# Mutating a minibinder against a 4'-phosphopantetheinyl transferase domain

The surface covered by this binder was mostly helical, with a short stretch of strand and a loop alongside, and it mixed aromatic side chains with charged ones. It belonged to a 4'-phosphopantetheinyl transferase domain-containing protein from Saccharomycetales.

Target sequence: MTNHIILGIGTDLIRLSRFTKIIQKNGLSSNYISKFSKRILNEKFELIKFDNFKQKNDINMCSKILTSSWSSKEALFKTLDLKDQKLFNFNQWYKINDINGKPIINNLDYIQSYPNEQFLLTLSDDGDYLTSIVLRIKKV

Starting minibinder, 64 residues: MIEYTPRGVLTQLEILIEFPPEEARRRKEEIVAEVRRRAGPGNGDAQIFIRFLVLLFDSAYSDD

This is the structural model for those sequences.
């Protein structure tokens, strides 16, 4: 007998080049990119990795980190109830990989409020395109 | 036509960063006003769009 119900599903399709363009127009070390990344990326779980690649001047990895974080969070956003969408901030959510390399998306404050909910995430990319799928489930 | 989604926000930011800061701010304010006018007060997607646009634009702009 299943102990879970599906509360929502979300998907997103985006081009990596959209974030590459923003980085290139402003400069990777610019104040603009510094603040832009801080609004999208979680300070604790995502921003350190981004800043490490920024110091290496690795535009491609910086773009990939921003794109994958944005896309997974947009897909997740589509799964939320309207009241939680109104409170949504990109940088309160984090996208990381577990020890087996599987993607995880979460927000500790959200799960504290909804302890029986869980989010499943998968991503795929091919060339310039990246897609994300998020499933919101609830243990009953 | 402006898409009231996070992807639509990114599109507007891509346009706005082409302009000098003061002009970009004015154009952002025009976008917000137009979205409010067209969508009306009851459109939740439009309200969320405005919040994201302002948050991400002001992050690029505000000096603390």
């Amino acid at each position: 007998m299943t102990n879970h119900i599906i509360l929502g599903i979300g998907t997103d399709l985006i081009r990596l080049s959209r974030f590459t363009k923003i980085i290139q127009k402003n400069g990777l070390s610019s104040n603009y990119i510094s603040k832009f990344s801080k609004r999208i990326l979680n300070e604790k779980f995502e921003l350190i990795k981004f800043d490490n690649f920024k110091q290496k001047n690795d535009i491609n990895m910086c773009s990939k980190i921003l794109t994958s974080s944005w896309s997974s969070k947009e897909a997740l956003f589509k799964t939320l109830d309207l009241k939680d969408q109104k409170l949504f901030n990109f940088n309160q959510w984090y996208k990381i990989n577990d020890i087996n390399g599987k993607p995880i998306i979460n927000n500790l404050d959200y799960i504290q409020s909804y302890p029986n909910e869980q989010f499943l995430l998968t991503l795929s990319d091919d060339g310039d395109y990246l897609t994300s799928i998020v499933l919101r489930i609830k243990k009953v | 036509m402006i898409e009231y989604t996070p992807r639509g926000v990114l599109t507007q930011l891509e346009i706005l960063i082409e302009f000098p800061p003061e002009e970009a701010r004015r154009r952002k304010e025009e976008i917000v006003a137009e979205v409010r006018r067209r969508a009306g007060p009851g459109n939740g997607d439009a309200q969320i769009f405005i919040r994201f646009l302002v948050l991400l634009f002001d992050s690029a702009y505000s000096d603390d």

Every structure and binding outcome here was predicted from a modeled interface, and none was measured. Each round mutated the working design, meaning the best binder so far, and was compared with it.

## Round 1: Leucine in place of Pro6

Leucine in place of Pro6, in helix 1, was predicted to enhance affinity. The starting binder could not be placed reliably on the target, whereas the variant settled with Leu6 against the target's Glu74, Phe77 and Phe90. Leucine probably suited this partly aromatic patch because it reaches farther than proline and fits more readily into a helix. The mutation was kept.

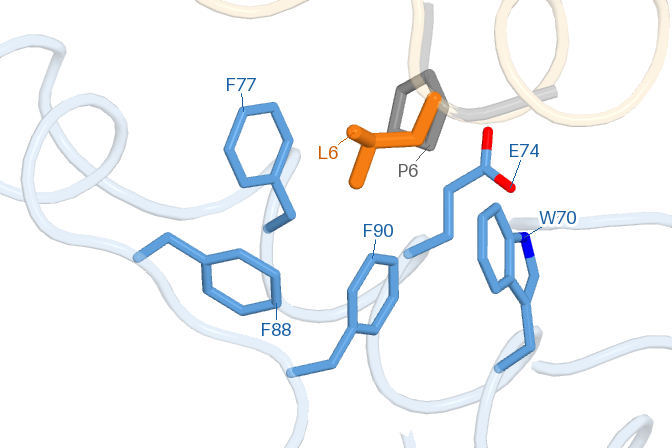
Leucine (orange) in place of Pro6 (gray), with target residues Trp70, Glu74, Phe77, Phe88 and Phe90 (blue). The close-ups each come from a single predicted structure, whose polar contacts are dashed; the discussion ignores those that don't recur across predictions.

## Round 2: Proline in place of Leu55

In this binder, proline in place of Leu55 sharply reduced predicted binding. Leu55, in helix 3, had rested against the target's Arg39, and the variant had no dependable binding mode. Proline lacks a backbone amide hydrogen and may have distorted the helix as well as removing that contact. Leu55 stayed.

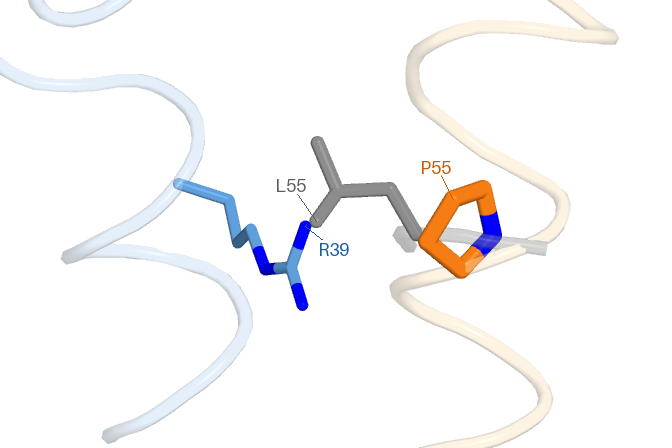
Proline in place of Leu55, beside target Arg39.

## Round 3: Valine in place of Phe52, alanine in place of Leu56

This round tried valine in place of Phe52 and alanine in place of Leu56; modeled binding dropped steeply. From helix 3, Phe52 had met the target's Phe88 and Phe90, while Leu56 had lain against target Phe36, Arg39 and Trp70, with a backbone hydrogen bond to Tyr32. The variant could not be docked with confidence and was discarded. The smaller side chains probably left aromatic surface uncovered, though their effects could not be separated.

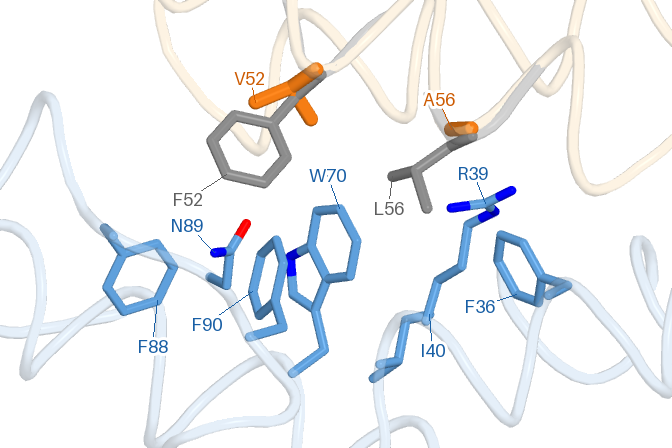
Valine in place of Phe52 and alanine in place of Leu56, overlaid on the earlier pose, with target Phe36, Arg39, Trp70, Phe88 and Phe90.

## Round 4: Glutamate in place of Thr11, histidine in place of Phe52

With glutamate in place of Thr11 and histidine in place of Phe52, predicted binding got better. In helix 1, Thr11 had hydrogen-bonded to the target's Arg18, which Glu11 only grazed. His52 preserved the packing on target Phe88 and Phe90 and added a hydrogen bond to the Phe88 backbone, something a phenyl ring cannot offer.

Elsewhere, binder Leu6 reached target Phe88, binder Arg7 gained a salt bridge with target Glu74, and binder Leu10 left target Arg18. Both mutations were carried forward, although this round alone could credit neither.

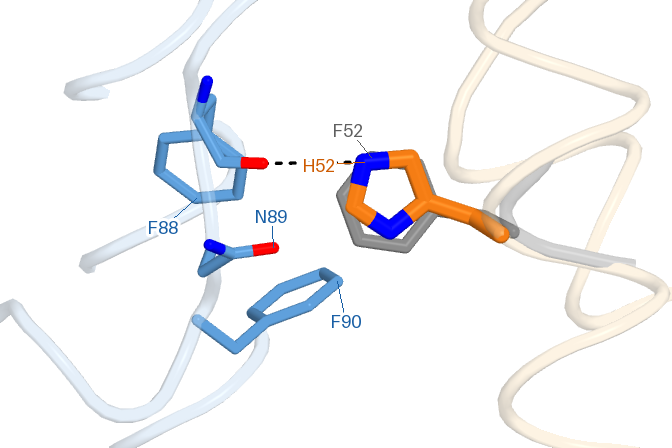
Histidine in place of Phe52, with target Phe88, Asn89 and Phe90.

## Round 5: Aspartate in place of Glu18, arginine in place of Ser59

Aspartate in place of Glu18 with arginine in place of Ser59 was computed to be a strongly affinity-reducing change. Glu18, in helix 1, had formed a salt bridge with the target's Lys25, and Ser59, in helix 3, had touched target Lys35. No trustworthy complex emerged, and the pair was dropped. Aspartate may have been too short, or arginine may have been repelled by the basic surface opposite.

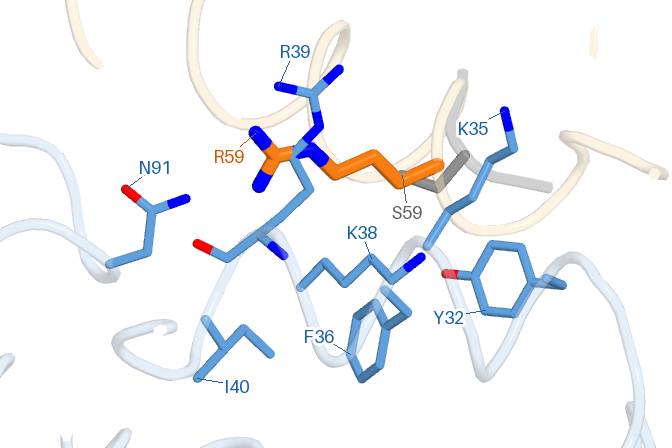
Arginine in place of Ser59, overlaid on the earlier pose, with target Tyr32, Lys35, Lys38 and Arg39.

## Round 6: Methionine in place of Arg7, glutamate in place of Ser62

Methionine in place of Arg7 and glutamate in place of Ser62 together reduced predicted binding. Arg7, in helix 1, had formed salt bridges with the target's Asp12 and Glu74, hydrogen-bonded to its Leu13 backbone and leaned on its Ile14. Met7 managed only the Ile14 contact and a backbone hydrogen bond to Glu74. In the binder's tail, Ser62 had hydrogen-bonded to target Lys35, which Glu62 hardly reached.

The lost polar contacts apparently outweighed new ones from binder Leu10 to target Arg18 and binder Ser59 to target Arg39. Neither mutation was kept.

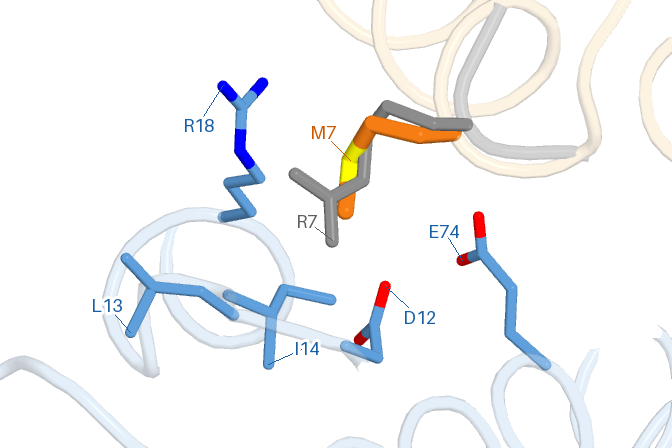
Methionine in place of Arg7, with target Asp12, Leu13, Ile14, Arg18 and Glu74.

## Round 7: Threonine in place of Glu11

Threonine was tried in place of Glu11; modeled binding held about steady. The hydrogen bond to target Arg18 returned, binder Arg7 packed against target Glu74 and binder Ser59 bonded to target Arg39, while binder His52 lost target Phe90. Since this reversal mattered so little, histidine had probably supplied the gain in round 4. The working design retained Glu11.

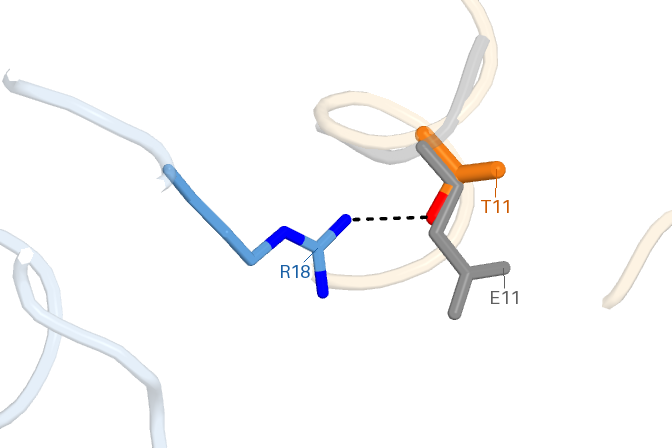
Threonine in place of Glu11, beside target Arg18.

## Round 8: Leucine in place of Phe57

When it came to leucine in place of Phe57, predicted binding got far worse. Phe57, in helix 3, had only brushed the target's Tyr32, yet the variant had no reliable placement. The contacts did not explain this, though the ring may have supported the binder's own fold. Phe57 stayed.

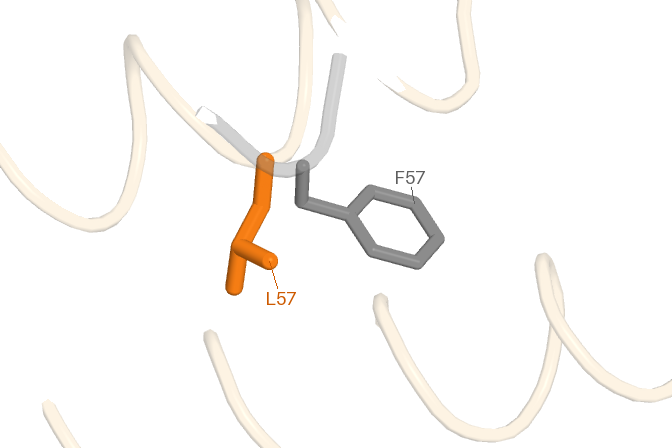
Leucine in place of Phe57, overlaid on the earlier pose, with no target residue near enough to draw.

## Round 9: Aspartate in place of Ser59

Aspartate in place of Ser59 was predicted to be roughly affinity-neutral. Asp59 kept the contact with target Lys35 and added packing and a salt bridge with target Arg39, while binder Tyr61 met target Tyr32. The cost of stripping water from the charges may have offset their attraction. The mutation was not adopted.

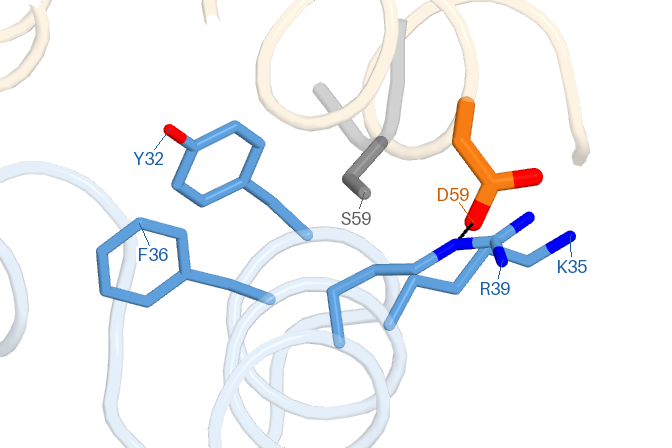
Aspartate in place of Ser59, with target Tyr32, Lys35, Phe36 and Arg39.

## Round 10: Isoleucine in place of Leu56

In this binder, isoleucine in place of Leu56 greatly boosted predicted binding. Leu56 had contacted the target's Phe36, Arg39 and Trp70, and Ile56 traded Arg39 for Phe90, making its partners wholly aromatic. Branching closer to the backbone probably fitted the same hydrophobic bulk more snugly among these rings.

Binder Ile17 and Tyr61 also came against target Tyr32, binder Ser59 shifted from target Lys35 to Arg39, and binder His52 gave up target Phe90. This variant became the working design.

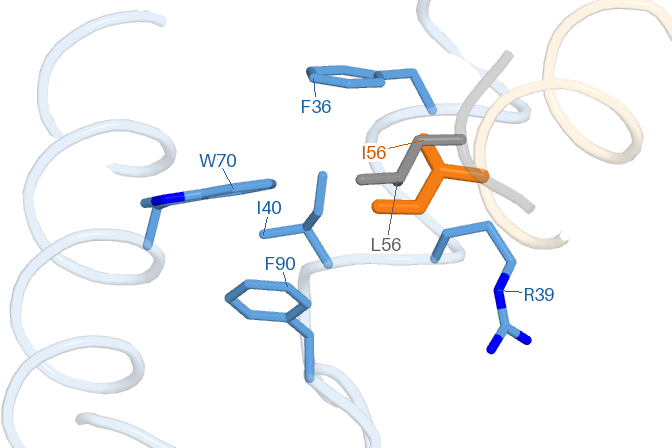
Isoleucine in place of Leu56, with target Phe36, Arg39, Ile40, Trp70 and Phe90.

## Round 11: Methionine in place of Arg7

Methionine was tried alone in place of Arg7; modeled binding fell sharply. Met7 again touched target Ile14 and made a backbone hydrogen bond to Glu74, but lost the salt bridges to target Asp12 and Glu74 and the bond to the target's Leu13 backbone. Arginine's fit to this acidic site seemed worth much more than any repulsion from nearby target Arg18. Arg7 was retained.

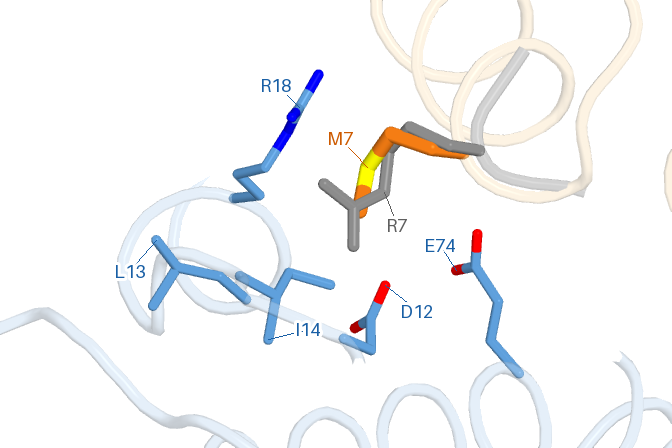
Methionine in place of Arg7, among target Asp12, Leu13, Ile14, Arg18 and Glu74.

## Round 12: Methionine in place of Tyr61, aspartate in place of Ser62

With methionine in place of Tyr61 and aspartate in place of Ser62, predicted binding stayed about where it was. Met61, in helix 3, covered target Tyr32 as tyrosine had. Asp62 preserved a backbone hydrogen bond to target Asn31 and added a backbone bond and salt bridge to target Lys35, while binder Ala60 reached target Phe36. These additions, perhaps too near the interface edge to matter, were not carried forward.

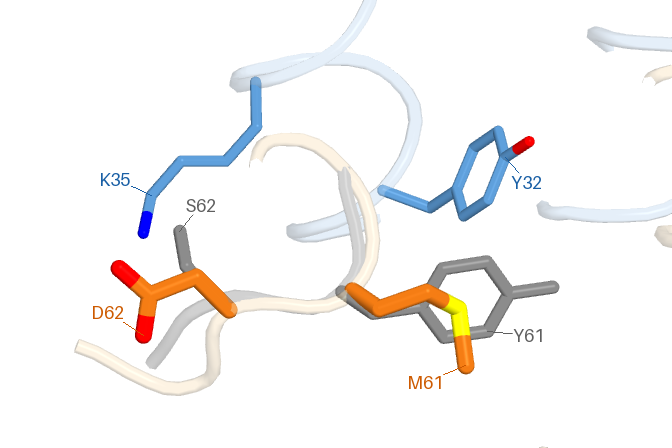
Methionine in place of Tyr61 and aspartate in place of Ser62, with target Tyr32 and Lys35.

## Round 13: Tryptophan in place of Glu11

Tryptophan in place of Glu11 was computed to reduce affinity greatly. Glu11 had skimmed target Arg18, and Trp11 found no lasting partner. Binder Arg7 lost its packing on target Ile14 and its salt bridge with Glu74, and binder Ile56 lost target Phe90. The bulky ring may therefore have acted indirectly, by shifting how the binder sat. Glu11 stayed.

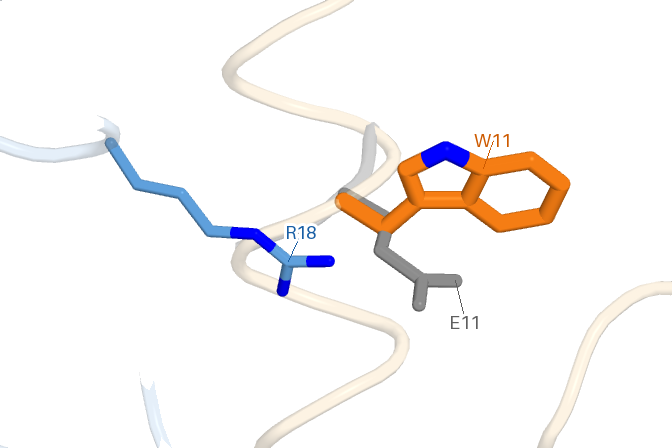
Tryptophan in place of Glu11, beside target Arg18.

## Round 14: Glutamate in place of Asp64

Glutamate in place of Asp64 did not appreciably alter predicted binding. The binder's last residue went from a glancing contact with target Lys35 to a backbone hydrogen bond. Its charge was unchanged, and a bond from a presumably mobile terminus may have been worth little. Asp64 remained.

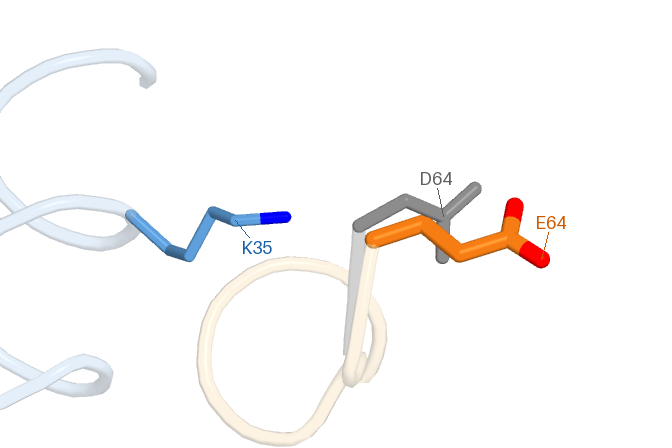
Glutamate in place of Asp64, beside target Lys35.

## Round 15: Lysine in place of Val9, serine in place of Ala60

This round tried lysine in place of Val9 and serine in place of Ala60; modeled binding plunged. Val9, in helix 1, had lightly touched the target's Trp70, and Ala60, in helix 3, had sat against its Tyr32. The variant lacked a convincing bound position and was set aside. Either polar side chain could have upset nonpolar packing, within the binder or at the interface.

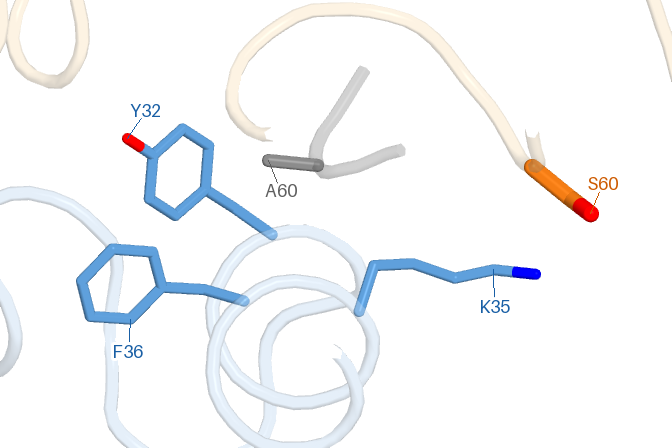
Serine in place of Ala60, overlaid on the earlier pose, with target Tyr32, Lys35 and Phe36.

## Round 16: Asparagine in place of Leu55, tyrosine in place of Ala60

As for asparagine in place of Leu55 with tyrosine in place of Ala60, predicted binding got much worse. Leu55 had lain along target Arg39 and Ala60 against target Tyr32, but the variant's placement was uncertain. Asparagine is polar and a poor helix former, and tyrosine may have been too large, so either could have been responsible. Both were rejected.

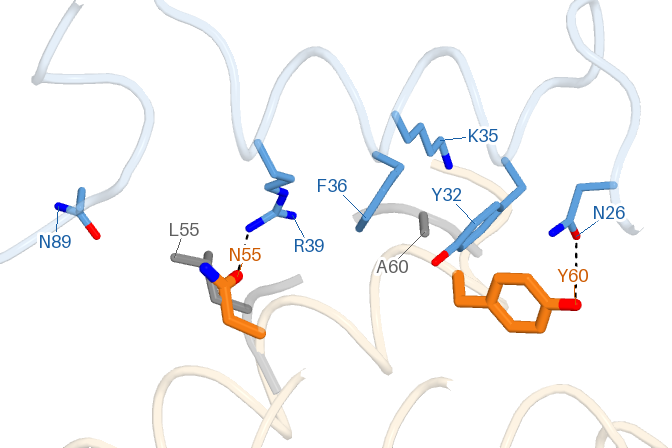
Asparagine in place of Leu55 and tyrosine in place of Ala60, with target Tyr32, Lys35, Phe36 and Arg39.

## Round 17: Glutamine in place of Ile17

Glutamine in place of Ile17, in helix 1, was about affinity-neutral in the model. Gln17 still lay against the target's Ile22 and Lys25 but exchanged packing on Tyr32 for a hydrogen bond to Asn26. Binder Glu11 also formed a salt bridge with target Arg18. The polar gains seemed to balance the lost packing, and Ile17 was kept.

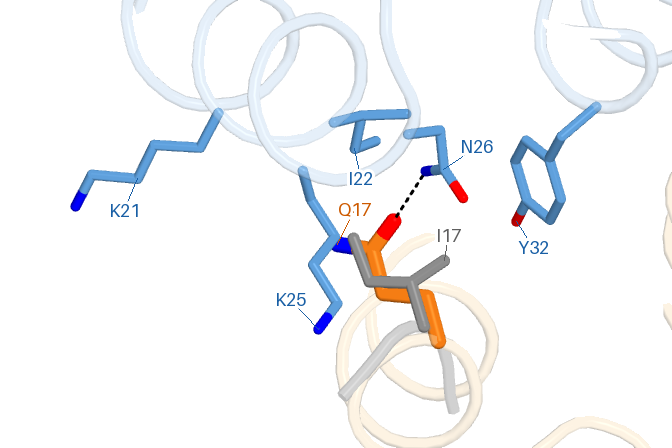
Glutamine in place of Ile17, with target Ile22, Lys25, Asn26 and Tyr32.

## Round 18: Isoleucine in place of Leu13

Isoleucine in place of the binder's Leu13 reduced predicted binding. This helix 1 leucine had only skirted target Tyr32 and Phe36, whereas Ile13 packed against Phe36. However, binder Ile56 lost target Phe90, and binder Ser62 swapped its backbone bond to target Asn31 for a hydrogen bond to Lys35. The new branching may have disturbed the neighboring aromatic fit, and the mutation was dropped.

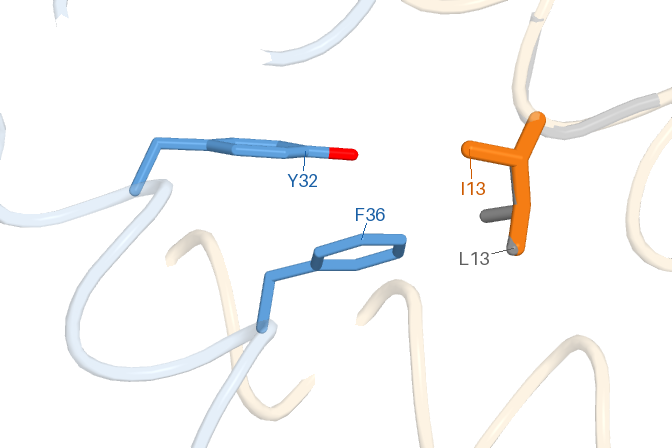
Isoleucine in place of binder Leu13, with target Tyr32 and Phe36.

## The resulting design

The best design was that of round 10, with leucine in place of Pro6, glutamate in place of Thr11, histidine in place of Phe52 and isoleucine in place of Leu56. It had a confidently modeled interface and was predicted to bind far better than the start.

Final sequence: MIEYTLRGVLEQLEILIEFPPEEARRRKEEIVAEVRRRAGPGNGDAQIFIRHLVLIFDSAYSDD

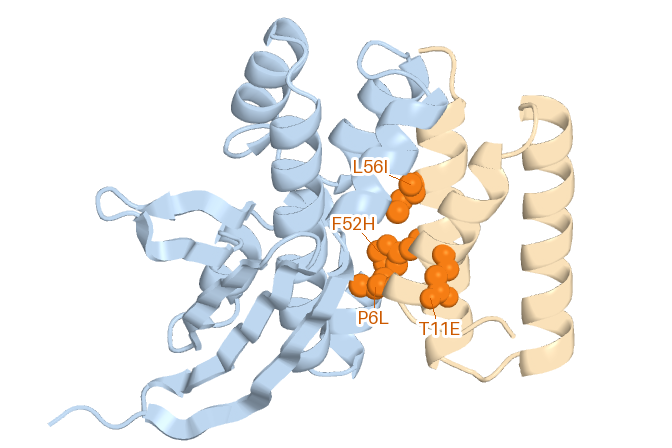
The whole final complex, with the target pale blue, the binder pale orange and side chains that differ from the start as orange spheres.

## What this target wanted from a binder

The predictions favored well-fitted aliphatic side chains on the target's aromatic surface: binder Leu6 against target Phe77, Phe88 and Phe90, and binder Ile56 against target Phe36, Trp70 and Phe90. They also favored binder Arg7 pairing with target Asp12 and Glu74, and apparently a hydrogen-bonding ring, binder His52, at target Phe88.

Around these, binder Leu10 covered target Phe19 and Trp70, binder Ile48 met target Phe77, and binder Arg51 bonded to target Lys86, Phe88 and Asn89. Binder Glu14 and Glu18 paired with target Arg18 and Lys25, respectively. None of these supporting positions was tested alone.

The predictions argued against removing the charge at binder position 7, or placing tryptophan at 11, isoleucine at 13, proline at 55 or leucine at 57. Paired mutations suggested, less certainly, keeping bulk at 52 and 56, avoiding positive charge at 9 and 59, and leaving Ala60 small and nonpolar. Extra polar contacts from positions 17, 59, 62 and 64 brought no clear predicted benefit.